Editing a minibinder against a Bacillota endo-beta-N-acetylglucosamidase-like protein

The surface covered by this binder has an exposed strand, a helix rich in arginine and lysine, and a neighboring helical stretch with nonpolar side chains. It belongs to a mannosyl-glycoprotein endo-beta-N-acetylglucosamidase-like domain-containing protein from Bacillota.

The target sequence, possibly one domain of that protein: MAKQSIELTRVVCTDGEIDYKVGINPNTNVDDKLQAFVDAFRSVAGTAEIICHGLPVKVSLAMWGEESGWATGPTQNENQNWSNMKYISSTNPEGNIGKGTNGWAKFEGRRKHARGFAKFFMNNSRYSDLIDYLKNTSSPDINTCIDYIANAGYAGEDHAGYAKRVKECVSSLEMHTDIG

The starting binder, 94 residues long: MKRILTLRFSDRSGNTDTIKVDTSKYKIETEDLKKFDFESSISVSMYSLSGREVMADIFFDKDGDVVHALIETPDDGLFKNFSIDSVSTKEVEE

Structure prediction before any mutation:
């Protein structure tokens, strides 16, 4: 069931790295959809965790789920930008190959996106409270990380609304997948 | 001089495989990862000894020793994740 809900297209990046474009069928039942999402992204969320000083895997997965509709969004899948990062030429994050549709950044796959996502927080002073917390905390609290990100304005001025939606996505991951 | 890594890894079912990584073929990414004692990493895309397509992020400490790796393969429309069983390093003349 989960493998029928996911479409993988092999991509050769400009630096020769291999990855896969991921699309998840929006008509897939919630258990299969979220499990396919976890299967496609859990490893690269681990890379983001390491690069971003311990940013929890569930925070990354929940944000990518919220921003991309669990990888069902055609724009996010076309740009390989499941976090909806904007293209900013002066602060071009790692793996961002340029401007995609509607001003979104474009990445060359899951691995470059995850590295770019992690580096975005490290390279942007709006997130210095998050980064200080992560560096000084051996087991970062998921809700605290989400609050720092939302309060820094990741999705604009509705900080509480965004934080609530991402926390609900964490609950969905825990309820419907083997991520726990 | 080039460095060849041999990484043996296994899935949850106990199936094992191996990659031999010529690190000179990959760009080394450096940054401050000191919370985890990591100093650098490479992103690897290659075929295993059994012919399986492998994608891996391999992390190194300040001495160049592998201290962590995230390994996956595409398998029947999904990604299978692996854990590292062993690592060895061999320096070879170019």
């Amino acid at each position: 069931m989960a493998k029928q809900s996911i479409e993988l297209t092999r991509v050769v990046c400009t630096d020769g790295e291999i990855d896969y474009k991921v699309g998840i069928n929006p008509n897939t039942n919630v258990d299969d959809k979220l499990q396919a999402f976890v299967d496609a992204f859990r490893s690269v969320a681990g890379t983001a965790e390491i690069i971003c000083h311990g940013l929890p895997v569930k925070v990354s997965l929940a944000m990518w789920g919220e921003e991309s509709g669990w990888a069902t969004g055609p724009t996010q899948n076309e740009n390989q930008n499941w976090s909806n990062m904007k293209y900013i030429s002066s602060t071009n994050p790692e793996g961002n190959i340029g401007k995609g549709t509607n001003g979104w950044a474009k990445f060359e796959g899951r691995r470059k996106h995850a590295r770019g996502f992690a580096k975005f927080f490290m390279n942007n002073s709006r997130y210095s409270d998050l980064i200080d917390y992560l560096k000084n905390t051996s087991s970062p609290d998921i809700n605290t990380c989400i609050d720092y990100i939302a309060n820094a304005g990741y999705a604009g001025e509705d900080h509480a609304g965004y934080a609530k939606r991402v926390k609900e996505c964490v609950s969905s991951l825990e309820m419907h997948t083997d991520i726990g | 001089m080039k460095r060849i890594l041999t990484l043996r890894f296994s899935d949850r079912s106990g199936n094992t495989d191996t990659i031999k990584v010529d690190t000179s073929k990959y760009k080394i990414e450096t940054e401050d990862l000191k919370k985890f004692d990591f100093e650098s990493s490479i992103s690897v895309s290659m075929y295993s000894l059994s012919g399986r397509e492998v994608m891996a992020d391999i992390f190194f400490d300040k001495d160049g020793d592998v201290v962590h790796a995230l390994i996956e393969t595409p398998d029947d429309g999904l990604f299978k994740n692996f854990s590292i069983d062993s690592v060895s390093t061999k320096e070879v003349e170019e």

All structures and outcomes here were computed, and none was tested by experiment. Each design was made by editing the best design so far. Target residues are marked as such, and all others belong to the binder.

The first design combined S45R and E53I. S45, on strand 3, lay against target E17 and I18 and hydrogen-bonded to target R111 and the backbone of target I18. E53, on strand 4, formed a salt bridge with target R10 and a hydrogen bond with target Y20. The pair ranked far worse, and the binder could not be placed reliably. Either crowding or lost polar contacts could have been responsible.

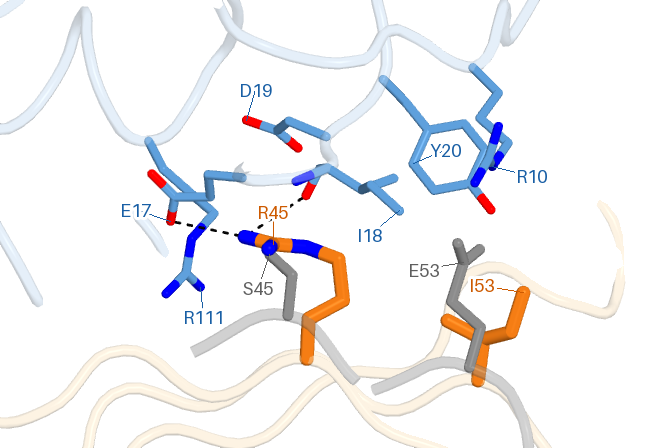
S45R and E53I near target R10, E17, I18 and Y20, with old side chains gray, new ones orange and target residues blue. In every panel, a dashed line is a polar contact in that particular model; only those that persist from model to model count as bonds in the text.

F79P replaced a ring on strand 6 that sat among target L8, Y20, A40 and R110. The predicted effect was negative. Proline reached only target L8, so the edit probably left a largely nonpolar site underfilled.

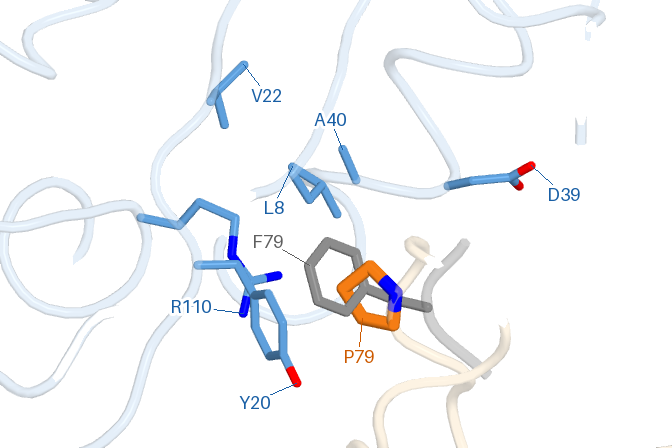
F79P among target L8, Y20, A40 and R110.

Next, S45R was tried alone, replacing the serine beside target E17 and I18. It was predicted to destabilize the complex severely, and no dependable arrangement emerged. This edit was thus damaging without E53I. Arginine may be too long for a position so near the target's backbone.

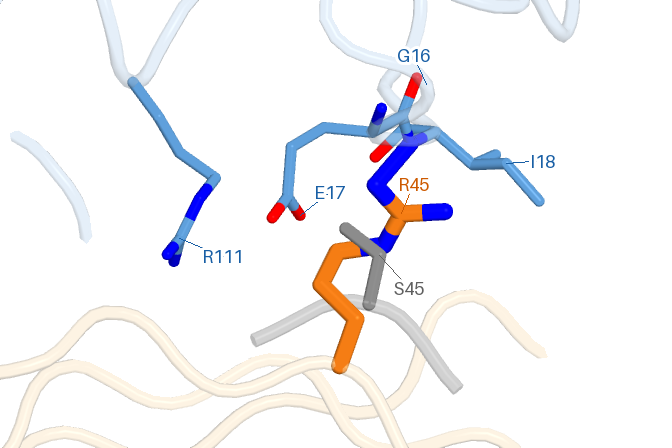
S45R beside target E17, I18 and R111.

F36L, F38R, D57K and F59Y came together. Loop residues F36 and F38 and strand 4 residue F59 all touched target I50, while D57 hydrogen-bonded to target T47 and paired with target R111 and R115. The design ranked far worse and had no trustworthy pose. Lysine facing arginines is a plausible cause, although no edit was isolated.

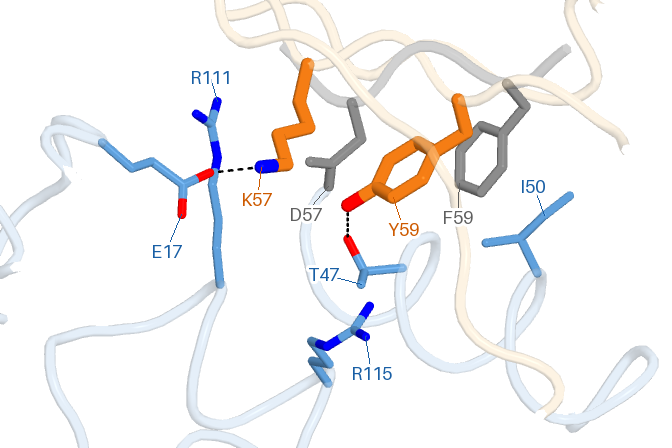
D57K and F59Y with target T47, I50, R111 and R115.

Another design paired L70F with F79P. L70, on strand 5, rested on target G46 and T47, and F79 occupied the site around target L8 and A40. The ranking was essentially unchanged, and neither edit was kept. Proline again touched only target L8, but F70 additionally reached target I50. Since F79P alone had ranked worse, the extra packing may have offset its cost.

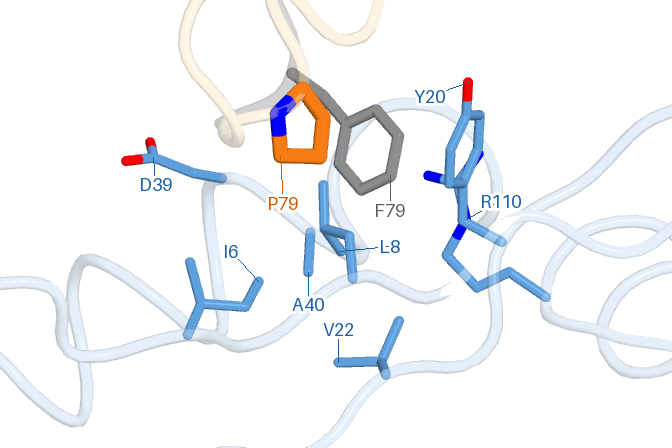
F79P with target I6, L8, Y20, V22 and A40.

M55E changed a strand 4 methionine that lay against target Y20 and R111. This binder was predicted to bind much more weakly, and its placement was uncertain. Despite the nearby positive charge, the position seems to need a nonpolar side chain, which can cover a tyrosine ring and the carbon stem of an arginine.

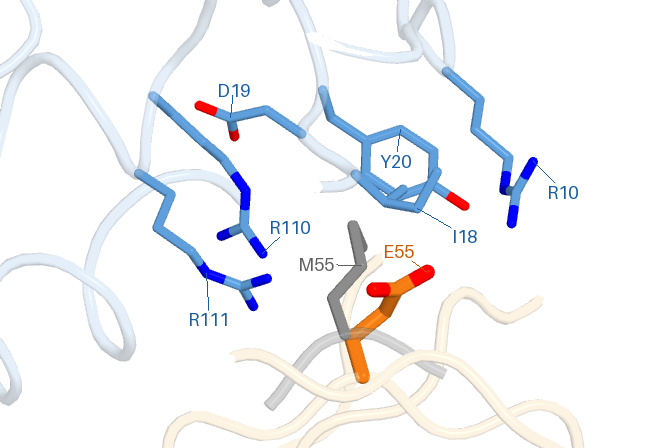
M55E near target D19, Y20, R110 and R111.

F59I exchanged the ring touching target I50 for a smaller, branched side chain. The design ranked worse. Isoleucine still touched target I50, and elsewhere S45 lost its hydrogen bond to target R111, but the contacts offer no clear explanation.

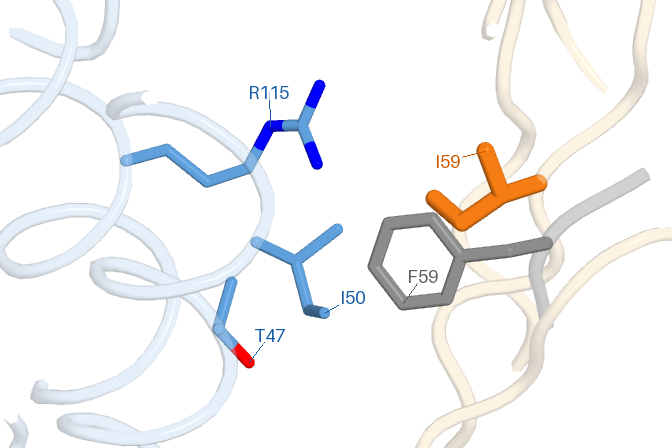
F59I beside target T47, I50 and R115.

S45E put an acid in place of the serine bonded to target R111 and the backbone of target I18. The predicted effect was strongly negative. Glutamate gained a salt bridge with target R10 but lost both hydrogen bonds. With either charge disfavored here, serine's small size and well-placed hydroxyl probably mattered most.

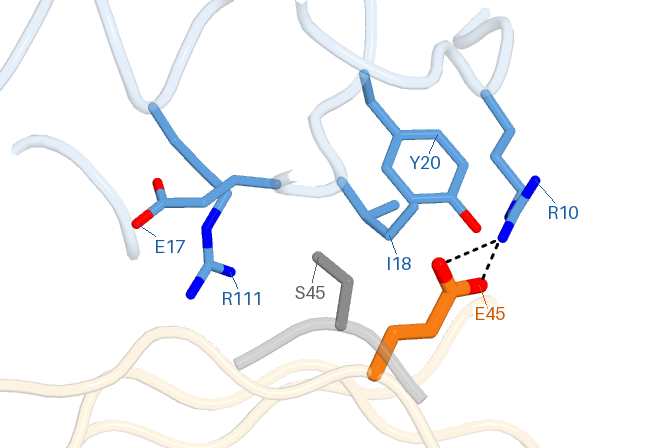
S45E with target R10, E17, I18 and R111.

L70S and N81S altered the leucine on target G46 and T47 and a strand 6 asparagine that grazed target R42 and S43. The result was neutral, so the starting design remained the base. Both serines made only faint contact, while F59 gained target I51 and F79 gained target V22. Those adjustments may have made up for the lost leucine.

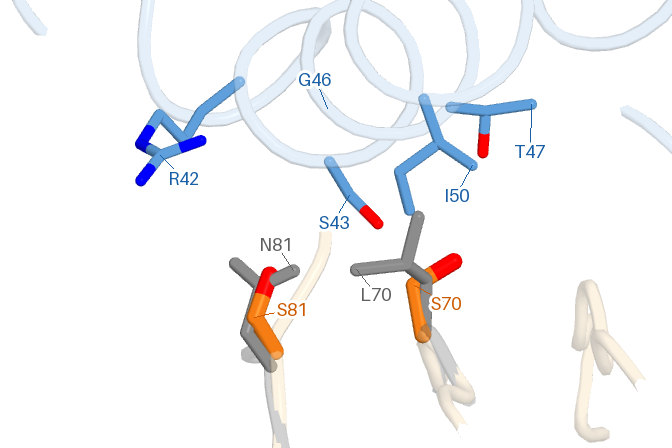
L70S and N81S near target R42, S43, G46 and T47.

S43E changed the binder's strand 3 serine that hydrogen-bonded to target R115. It was predicted to stabilize the complex and gave the best design so far. Glutamate formed salt bridges with target R111, K112 and R115, and S45 gained hydrogen bonds to target E17. Attraction to the basic helix apparently outweighed the closeness of acidic target D15.

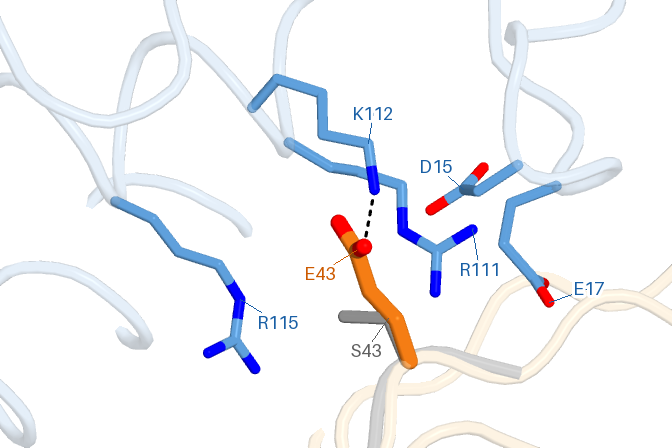
S43E with target D15, R111, K112 and R115.

With E43 carried forward, L33V shortened a loop residue touching target I50 and I51. The ranking hardly moved, and the edit was set aside. Valine held on to target I51 and traded target I50 for target H53, seemingly an even exchange.

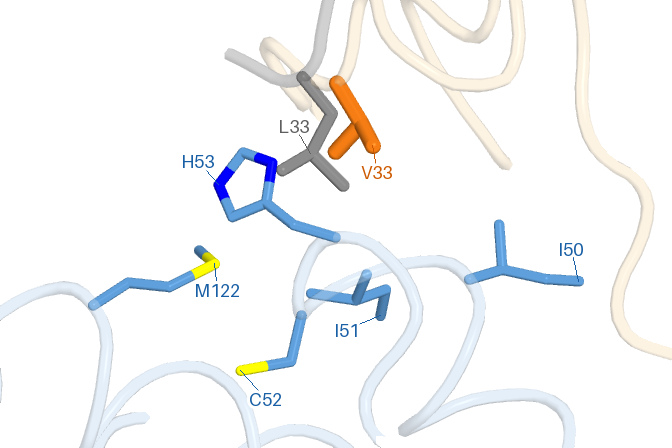
L33V beside target I50, I51 and H53.

V44T and E72D were made together. V44, on strand 3, bonded through its backbone to target R111, and E72, on strand 5, paired with target R110. The design ranked better, and both edits were kept. Those interactions survived, and D72 added a hydrogen bond to target S43, although E43 and S45 lost polar contacts with target R111. The shorter acid may fit more neatly, but its contribution cannot be separated from threonine's.

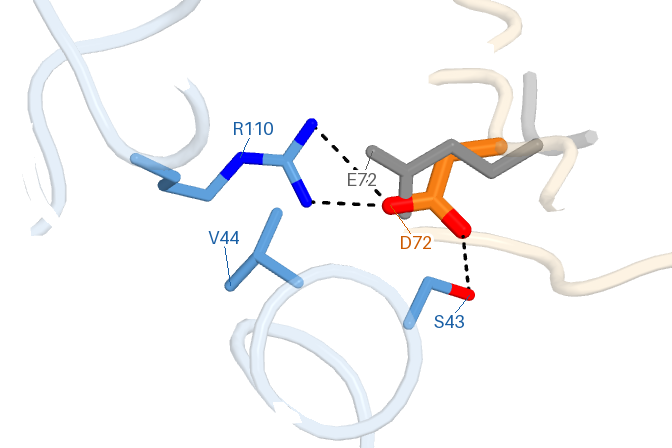
E72D with target S43, V44 and R110.

E43S and M55E replaced the glutamate paired with target K112 and R115 and the methionine now covering target I18, D19, Y20 and R111. Much weaker binding was predicted. The restored serine offered only a hydrogen bond to target R111. E55 formed salt bridges with target R110 and R111 but sat near target D19, and D57 lost its bridge to target R111. Judging from the earlier single edits, both changes probably hurt.

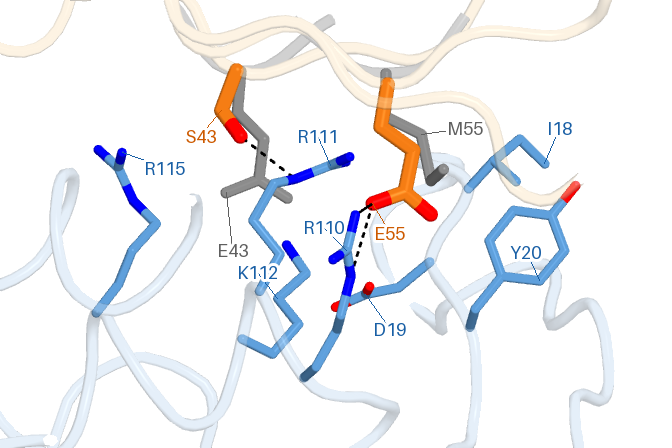
M55E and E43S among target D19, Y20, R110, R111, K112 and R115.

F38I and D76N both fell in loops, where F38 touched target I50 and D76 had no persistent partner on the target. The predicted effect was positive, making this the best design so far. I38 only brushed target I50, N76 still made no lasting contact, and L70 lost its packing against target T47. These contacts do not account for the gain.

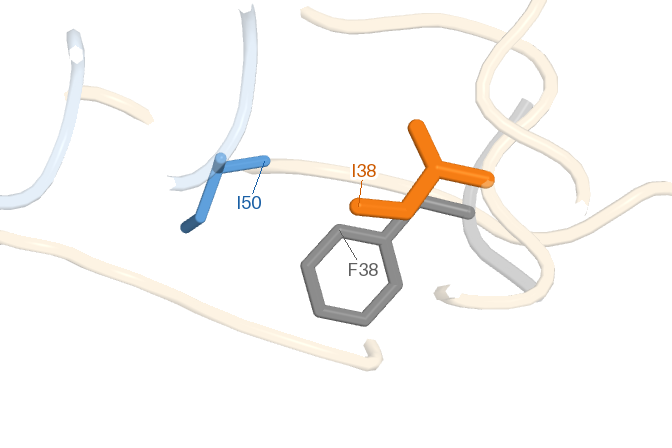
F38I beside target I50.

S45W and M55E replaced the serine bonded to target E17 and I18 and the methionine spanning target I18, D19, Y20 and R111. The combination ranked far worse, with no convincing model of the complex. M55E had already been damaging alone, so any added harm from the bulky tryptophan remains a guess.

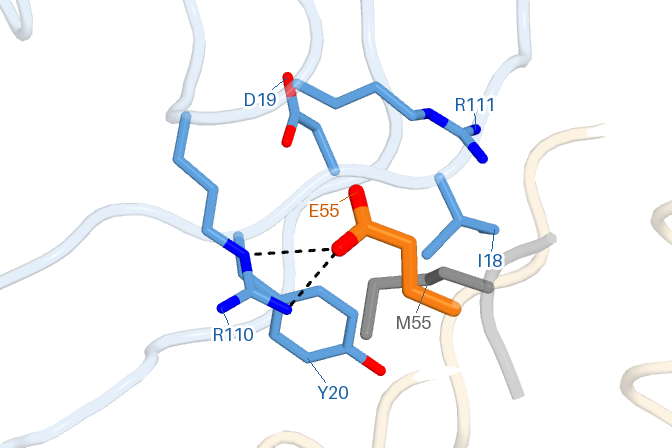
M55E near target I18, D19, Y20 and R111.

S41D, E43D, S45N and F79Y formed the next design. S41 skimmed target R115, E43 paired with the basic helix, S45 bonded to target E17 and I18, and F79 nestled among target I6, L8, V22 and their neighbors. The edits were predicted to destabilize the complex greatly, leaving the pose unresolved. No single edit can be blamed, but even chemically similar replacements may upset closely fitted contacts.

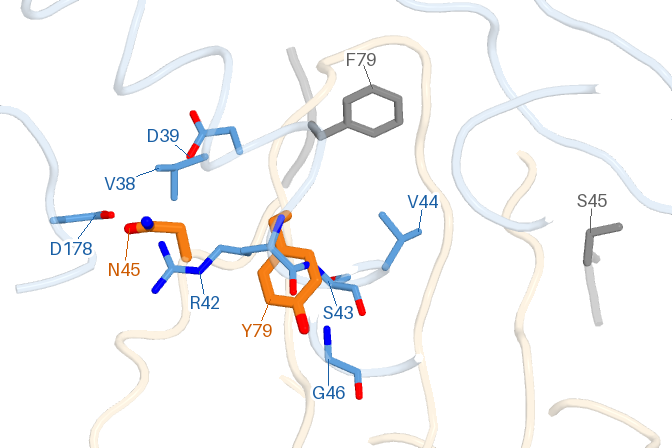
F79Y and S45N, laid onto the earlier design's pose, with target V38, D39, R42 and S43.

E53L removed the acid that paired with target R10, hydrogen-bonded to target Y20 and touched target I18. Predicted binding was about the same, and E53 stayed. Leucine lay against target I18 and Y20, while D57 gained a salt bridge with target R115. Nonpolar packing apparently could stand in for the polar contacts.

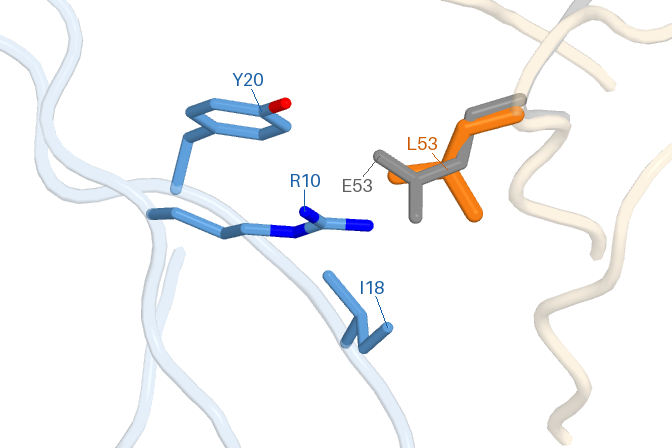
E53L with target R10, I18 and Y20.

L33V, M55F, P74V and I84L were then combined. L33 touched target I50 and I51, M55 covered target I18, D19, Y20 and R111, P74 on strand 5 met target Y20, and I84 on strand 6 had no regular contact. This design was predicted to bind more tightly, and all its edits were kept. V33 touched target I51 and H53, F55 covered target I18, Y20 and R111, V74 stayed on target Y20, and L84 remained uninvolved. An aromatic ring beside the tyrosine is an appealing explanation, especially as L33V alone had been neutral, but M55F was never isolated.

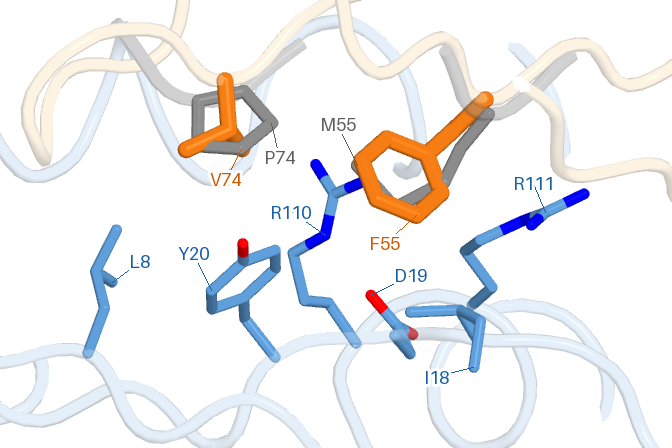
M55F and P74V among target I18, Y20, R110 and R111.

That design was the best overall and ranked far better than the start. It carried L33V, F38I, S43E, V44T, M55F, E72D, P74V, D76N and I84L, and its interface was predicted with confidence.

Its sequence: MKRILTLRFSDRSGNTDTIKVDTSKYKIETEDVKKFDIESSIETSMYSLSGREVFADIFFDKDGDVVHALIDTVDNGLFKNFSLDSVSTKEVEE

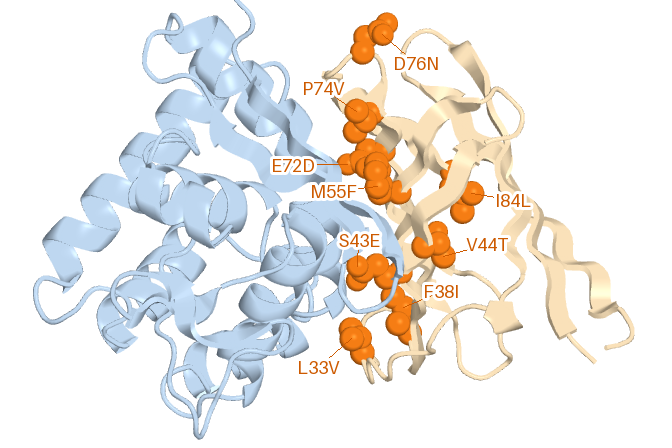
The whole final complex, with the target pale blue, the binder pale orange and side chains that differ from the start as orange spheres.

The predictions favor acids facing the target's basic helix: E43 toward target K112 and R115, D57 toward target R111 and R115, and D72 toward target R110. Glutamate at 43 has the clearest support, since it improved the ranking by itself. Along the target's strand, they favor a small serine at 45, bonded to the backbone of target I18, and a large nonpolar residue at 55, either phenylalanine or methionine, over target Y20.

They also favor phenylalanine at 79, near target L8 and A40, and at 59, against target I50. Loop residues K35 and F36 completed the modelled interface around target H53, though neither was tested alone. Positions 33, 38, 53 and 70 appeared more forgiving. The edits to avoid are long or charged side chains at 45, glutamate at 55, loss of the ring at 59 or 79 without compensation and, less certainly, a positive charge at 57. On this target, a new salt bridge appears worthwhile only where it preserves the close hydrogen bonds and nonpolar packing around it.